# Mutating a nanobody against pantoate--beta-alanine ligase

The target was pantoate--beta-alanine ligase (AMP-forming) from unclassified Acidobacteriota, possibly just one domain of it: MVCPPVREADGLALSSRNVYLNAEERKAAIVLYRALEATRSELAAGVRDALQLQAVLQRTLGAERRARVDYAEVVDAESFEPVMRVSKPCYVLLAVFIGKTRLIDNLYIEPQSPGSEDLVFHF

The starting binder was a 121-residue nanobody: QVQLVESGGGLVQAGGSLRLSCAASGFTSSDYDTAWYRQAPGKEREWVAAINSNGDLIRYADSVKGRFTISRDNAKNTVYLQMNSLKPEDTAVYYCNVDKDVGPYSEKDYWGQGTQVTVSA

Co-folded model of the target and the binder:
């Protein structure tokens, strides 16, 4: 089960793994949250194509030189299989090495009501 | 089944030393990170020290830096906390924690039962 994380004030998901980050890595770790926010911005602008969303994820994460992407996908919320287009409840799932530390994060996305083009985002 | 067992706690005079052990069993590999936490009565649990699976990443809380040393022996699946120059403020139950990936997108914390350390003036 994937739950929305509890977050520090700057968006970093709370995790016992955060103790392994040095000061520079702690600043770099915000890139996971920034990637989720960038994806939300694209979805809010009407983008639904998963390849375009993955490109946003990869571009945002790649701008942080301390980050190495292990996994970044948009998946169906029930099957956890990658989607081609956001239309039903889904997750953006991230696993990213910041230095030697593997951090995870997620964004849950669902229509405001069945069939609606309006989305609700759960950080 | 996964199990963490702390040992080595006890009563010691200020300035003394203790070595805590965290023995892990039930993990399918040694690729887990281990940390020590402590909790004094009426206080929140606080992080003390951490070591990653291969031992090349080690962190200490400022309050123990220079006095405590964390190490691991993967052949014994055991992590140690050498505590030197102990102070009454170090009195607490010490807990071992393992944070392990349980799937590509999820992690789980495992905790031991704790071992009491009491430092008398």

The site combined a helical stretch of the target, bearing Arg17 and Tyr20, with strands bearing Tyr71, Leu93, Arg102 and Ile104. The binder's CDR1 and CDR2 loops gathered around Tyr20, while its acidic CDR3 met both arginines and reached the strands. Numbering is sequential along each chain and follows no antibody scheme.

Every structure here, and every gain, loss or tie, was computed rather than measured. Each candidate was made from, and compared with, the best design so far, called the template.

## Asp33 to Ile

The model said that Asp33 to Ile greatly weakened the interface. This CDR1 aspartate had rested against the target's Tyr20. With isoleucine, the binder could not be placed reliably, so there were no new contacts to explain the loss.

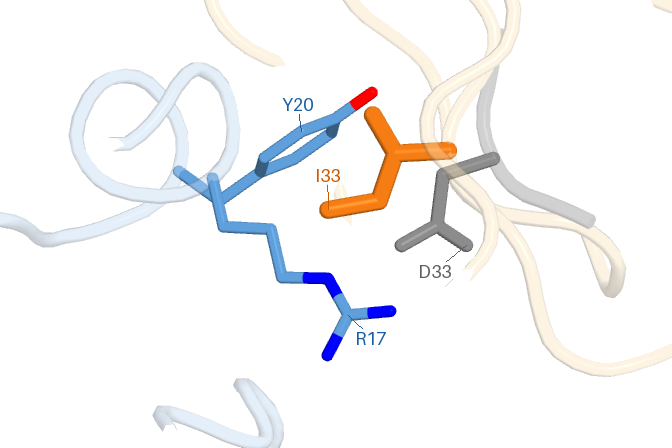
Asp33 to Ile, overlaid on the earlier pose, with the old side chain gray, the new one orange and the target's Arg17 and Tyr20 blue. Each close-up shows one of several predicted models, with close polar atoms joined by dashes; the description keeps to bonds found in a majority of the models.

## Arg59 to Ile

Arg59 to Ile rendered the binder less potent in the prediction. The CDR2 arginine had lain against the target's Tyr20 and hydrogen-bonded to its backbone. An isoleucine side chain cannot make that bond, though the new pose was too uncertain to establish a cause.

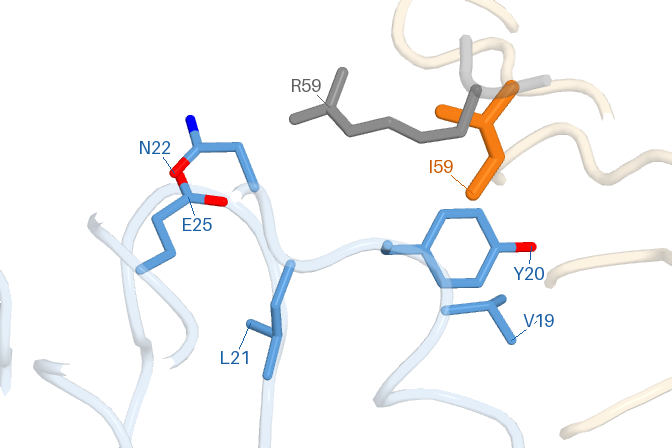
Arg59 to Ile, near the target's Tyr20, Asn22 and Glu25.

## Asp33 to Tyr

The call for Asp33 to Tyr was that predicted binding went up. Tyrosine kept the contact with the target's Tyr20, added packing against Arg17 and hydrogen-bonded to the backbone of Arg102. A broad ring with a polar tip probably suited this spot because it could both pack and reach that backbone, unlike aspartate or isoleucine. This candidate became the template.

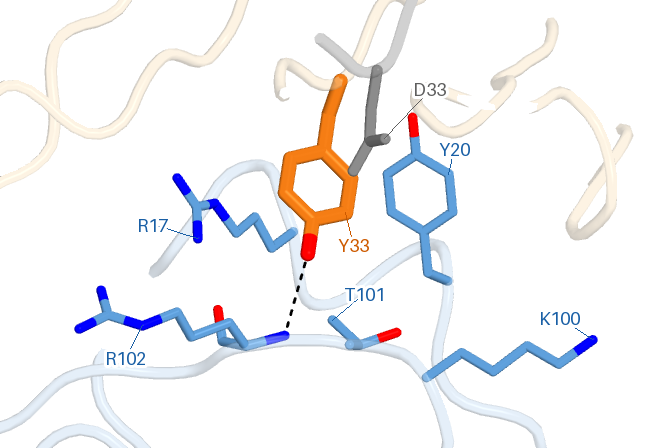
Asp33 to Tyr, among the target's Arg17, Tyr20 and Arg102.

## Tyr33 to Leu and Tyr105 to Phe

Relative to the template, Tyr33 to Leu with Tyr105 to Phe seemed to strongly disfavor the modelled complex. Leucine removed the newly added ring and hydroxyl, while phenylalanine took the hydroxyl off a CDR3 ring that had touched the target's Tyr71, Phe80 and Leu93. No trustworthy pose emerged, and neither mutation could be blamed alone.

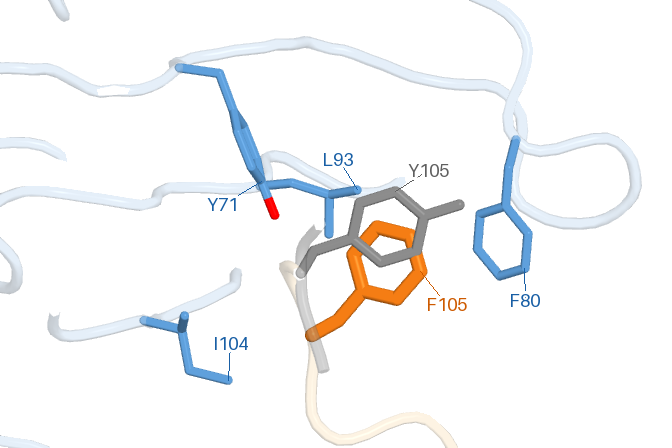
Tyr105 to Phe, beside the target's Tyr71, Phe80 and Leu93.

## Tyr105 to Asn

According to the model, Tyr105 to Asn left the interface about as strong as before. Asparagine lost the target's Phe80 but kept Tyr71 and Leu93, touched Ile104, and hydrogen-bonded to Tyr71 and the Leu94 backbone. These polar contacts may have offset the missing ring. The template kept Tyr105.

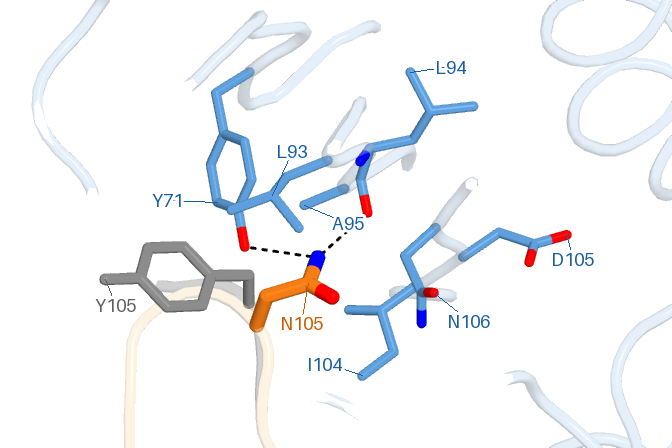
Tyr105 to Asn, with the target's Tyr71, Leu93, Leu94 and Ile104.

## Glu107 to Gln

Glu107 to Gln raised the binder's predicted potency. In CDR3, glutamate had formed a salt bridge with the target's Arg17 and a hydrogen bond with Ser15. Glutamine gave up both, stayed against Arg17 and Ile104, and bonded to the Arg102 backbone. Its amide can donate a hydrogen bond, which a carboxylate cannot, and that may have outweighed the lost charge. Gln107 was carried forward.

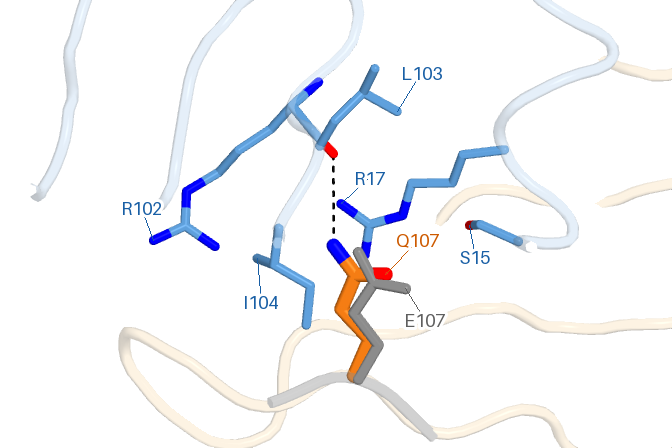
Glu107 to Gln, near the target's Ser15, Arg17, Arg102 and Ile104.

## Ala50 to Val and Pro104 to Arg

For Ala50 to Val with Pro104 to Arg, computed binding was up. Valine, like alanine, sat against the target's Tyr20. Arginine retained proline's backbone hydrogen bond to the target's Arg102, added another to Tyr71, leaned on that tyrosine and formed a salt bridge with Glu73.

Nearby, the binder's Thr34, Ile51 and Leu57 lost contacts with the target's Tyr20 as framework Trp47 gained one, and the binder's Tyr33 and Leu57 reached the target's Lys100. Both mutations entered the template, their separate contributions unknown.

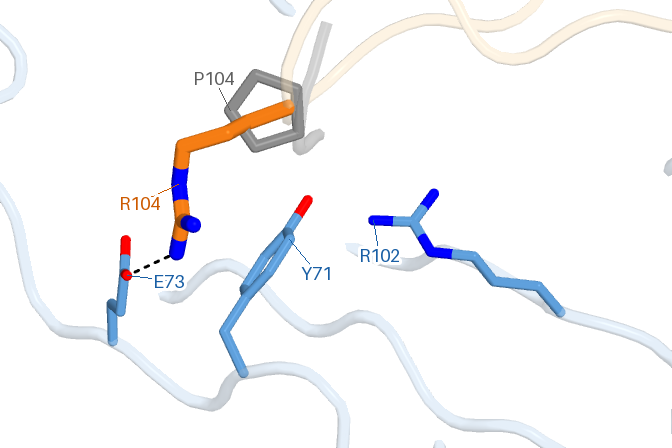
Pro104 to Arg, with the target's Tyr71, Glu73 and Arg102.

## Asp56 to Tyr

Against the template, Asp56 to Tyr appeared to disfavor complex formation in the model. The CDR2 aspartate had packed and formed a salt bridge with the target's Lys100, which tyrosine only grazed. Losing the charge pair was the likely cost.

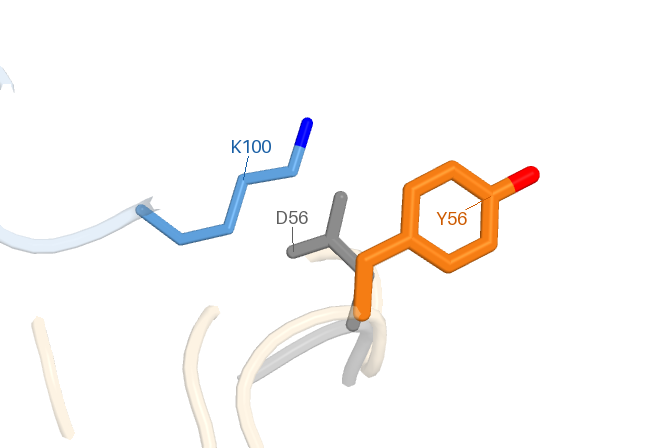
Asp56 to Tyr, beside the target's Lys100.

## Arg104 to Met

The model found interface strength essentially unchanged by Arg104 to Met. Methionine preserved packing on the target's Tyr71 and the backbone bond to Arg102, but lost the Glu73 salt bridge and the backbone bond to Tyr71. The salt bridge thus looked dispensable, although Arg104 stayed in the template.

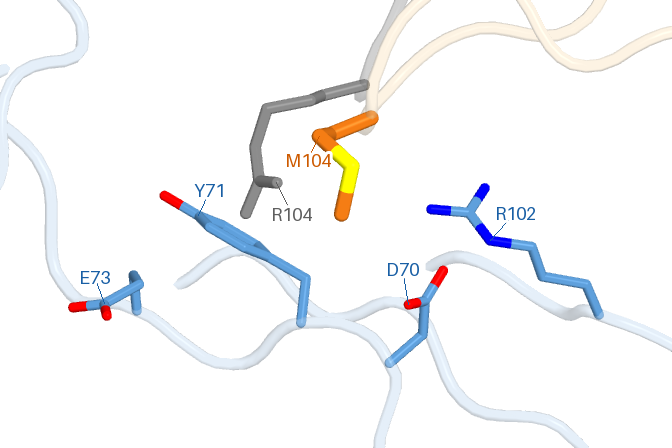
Arg104 to Met, near the target's Tyr71, Glu73 and Arg102.

## Arg59 to Tyr

Arg59 to Tyr made for a less potent binder in the prediction. In this template, arginine formed a salt bridge with the target's Glu25. Tyrosine touched Tyr20, Asn22 and Glu25 and hydrogen-bonded to the latter two, while the binder's Trp47 lost its contact with Tyr20. The extra neutral contacts apparently did not repay those losses.

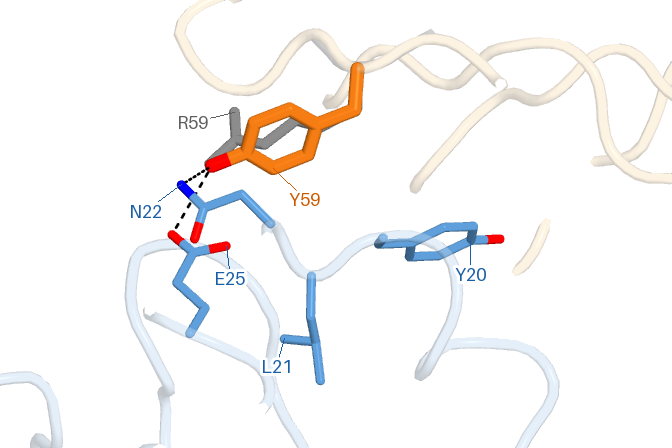
Arg59 to Tyr, with the target's Tyr20, Asn22 and Glu25.

## Asn52 to Lys

The call for Asn52 to Lys was flat predicted binding. Asparagine had only brushed the target's Lys100, whereas lysine hydrogen-bonded to its backbone. The binder's Arg59 also gained contacts, so the tie had no obvious explanation. The template retained Asn52.

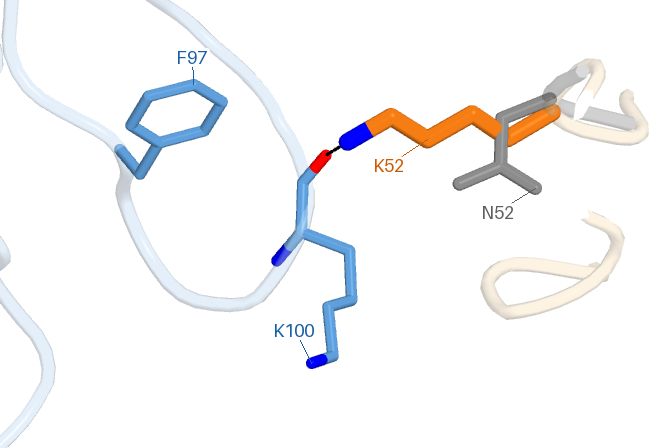
Asn52 to Lys, beside the target's Phe97 and Lys100.

## Arg104 to Tyr

Compared with the template, Arg104 to Tyr seemed to leave modelled complex formation unaffected. Like methionine, tyrosine kept the packing on the target's Tyr71 and the backbone bond to Arg102 without engaging Glu73. This suggested that quite different side chains could serve if they lay against Tyr71. Arg104 again stayed.

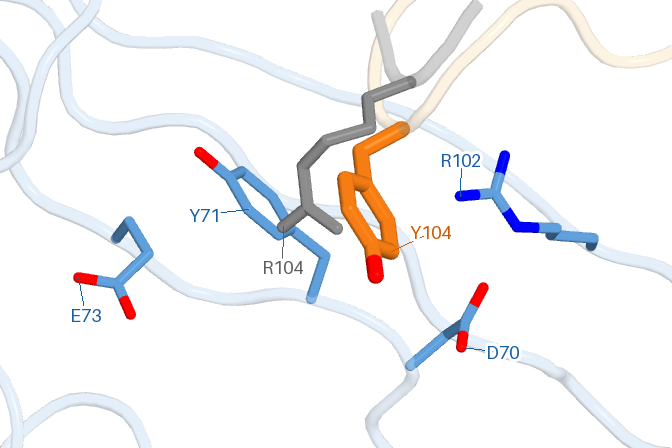
Arg104 to Tyr, near the target's Tyr71, Glu73 and Arg102.

## Asp99 to Tyr and Tyr105 to Val

The model said that Asp99 to Tyr with Tyr105 to Val sharply weakened the interface. Tyrosine contacted the target's Ser15, Ser16 and Arg17 but lacked aspartate's salt bridge to Arg17 and hydrogen bond to Tyr20. Valine kept the target's Phe80 and Leu93 and gained Val2, losing Tyr71 and Glu73. Other CDR3 contacts also disappeared, suggesting a disturbed loop, though either mutation could have been responsible.

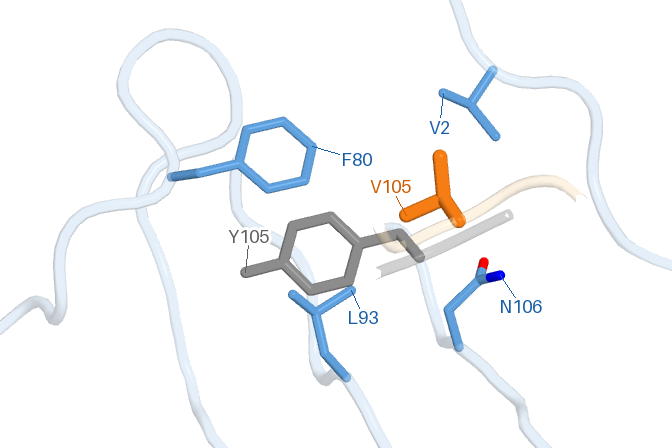
Tyr105 to Val, with the old binder overlaid on the new pose, near the target's Val2, Phe80 and Leu93.

## Asp99 to Met

Asp99 to Met rendered the binder far less potent in the model. Methionine still touched the target's Arg17 but replaced neither the salt bridge to it nor the hydrogen bond to Tyr20. A long, nonpolar side chain seemed poorly matched to this polar spot.

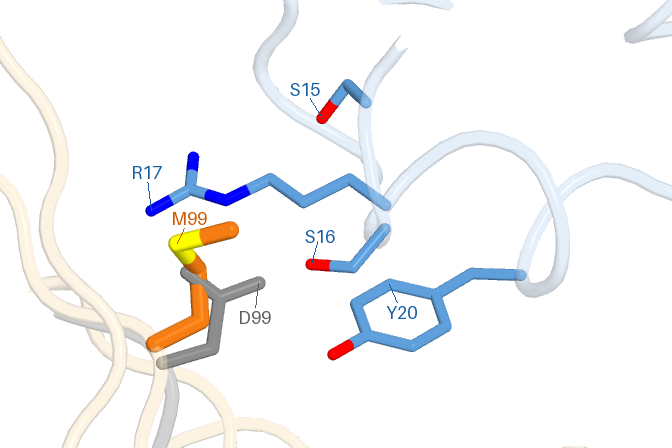
Asp99 to Met, among the target's Ser16, Arg17 and Tyr20.

## Asp99 to Ser

For Asp99 to Ser, predicted binding was up. Serine exchanged the salt bridge with the target's Arg17 for hydrogen bonds to it through both side chain and backbone. Elsewhere, the binder's Tyr33 reached the target's Thr101, and its Arg59 engaged the target's Tyr20 and Asn22.

The binder's Arg104 lost its backbone bond to the target's Arg102, as it had with Met99, so that loss alone was unlikely to explain methionine's result. A compact polar group apparently mattered more than charge. Ser99 joined the template.

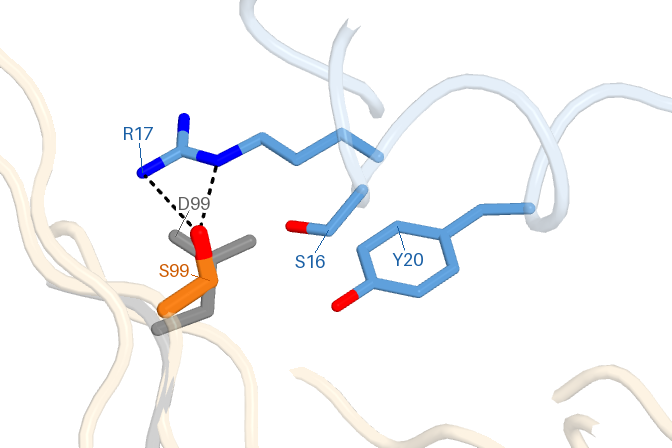
Asp99 to Ser, with the target's Ser16, Arg17 and Tyr20.

## Ser99 to Gln

Relative to the template, Ser99 to Gln was predicted to heavily disfavor complex formation. Glutamine bonded to the target's Ser16 and still touched Arg17, but lost serine's hydrogen bonds to that arginine. The binder's Gln107 and Asp109 lost hydrogen bonds too. Polarity alone seemed insufficient, perhaps because the longer side chain crowded its neighbors.

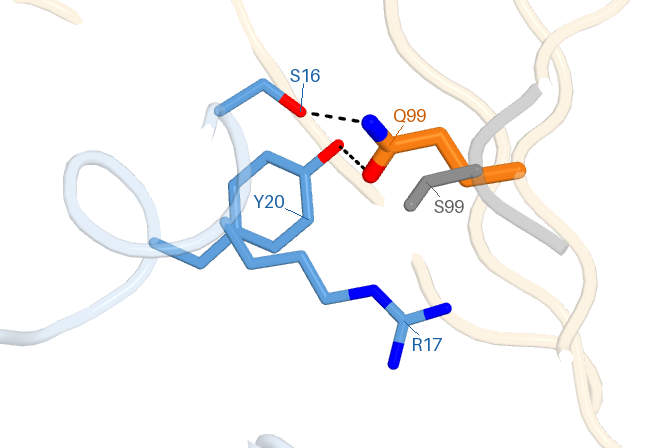
Ser99 to Gln, beside the target's Ser16, Arg17 and Tyr20.

## Ser99 to Ile and Tyr105 to Phe

In the model, Ser99 to Ile with Tyr105 to Phe left a much weaker interface. Isoleucine lay against the target's Ser16 and Arg17 without hydrogen bonding. Phenylalanine kept the target's Phe80 and Leu93 but traded Tyr71 and Glu73 for Val2, Tyr91 and Asn106. The result fitted a preference for a small polar residue at binder position 99, but neither mutation was tested alone.

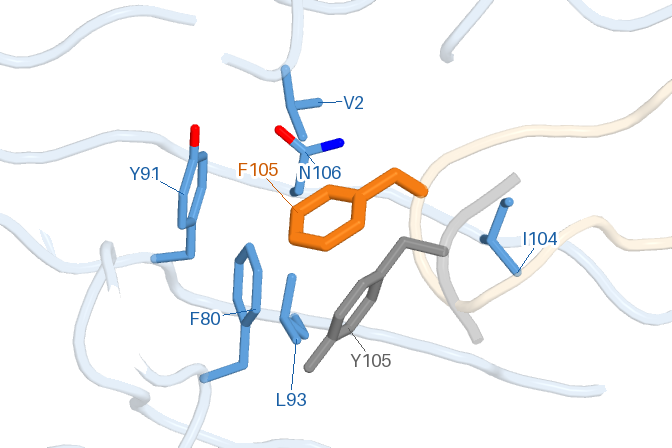
Tyr105 to Phe, with the old binder overlaid on the new pose, near the target's Phe80, Tyr91 and Leu93.

## The resulting design

The best design combined Asp33 to Tyr, Ala50 to Val, Asp99 to Ser, Pro104 to Arg and Glu107 to Gln. It was predicted to bind far better than the starting nanobody, with a confidently modelled interface.

Its sequence was: QVQLVESGGGLVQAGGSLRLSCAASGFTSSDYYTAWYRQAPGKEREWVAVINSNGDLIRYADSVKGRFTISRDNAKNTVYLQMNSLKPEDTAVYYCNVSKDVGRYSQKDYWGQGTQVTVSA

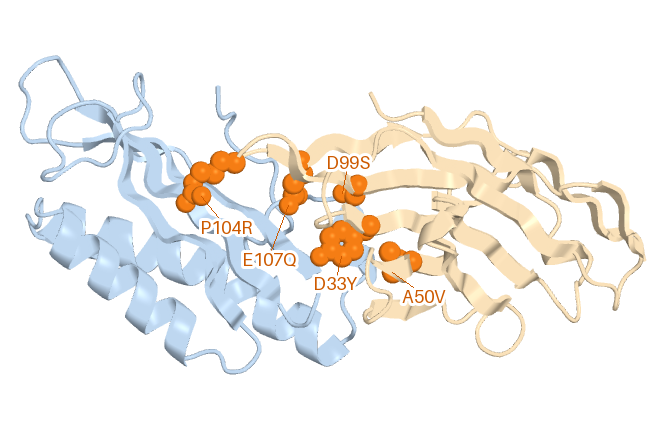
The whole final complex, with the target pale blue, the binder pale orange and the mutated side chains as orange spheres.

## What this target wants from a binder

Around the target's Arg17, Tyr20 and Arg102, the predictions favored packing and neutral hydrogen bonding at three binder positions: tyrosine at 33, a small polar serine at 99 and glutamine at 107. Each replaced an acid, despite the nearby arginines, while the binder's Asp101 kept its salt bridges to both.

Charge seemed useful in CDR2, where Asp56 paired with the target's Lys100 and Arg59 with the target's Glu25. The binder's Val50 and Arg104 were favored as a pair. Position 104 also accepted methionine or tyrosine against the target's Tyr71, and position 105 accepted tyrosine or asparagine, both able to pack and hydrogen-bond.

The predictions argued against aliphatic residues at 33, long or hydrophobic ones at 99, and giving up the charges at 56 and 59. Extra contacts alone did not reliably improve predicted binding.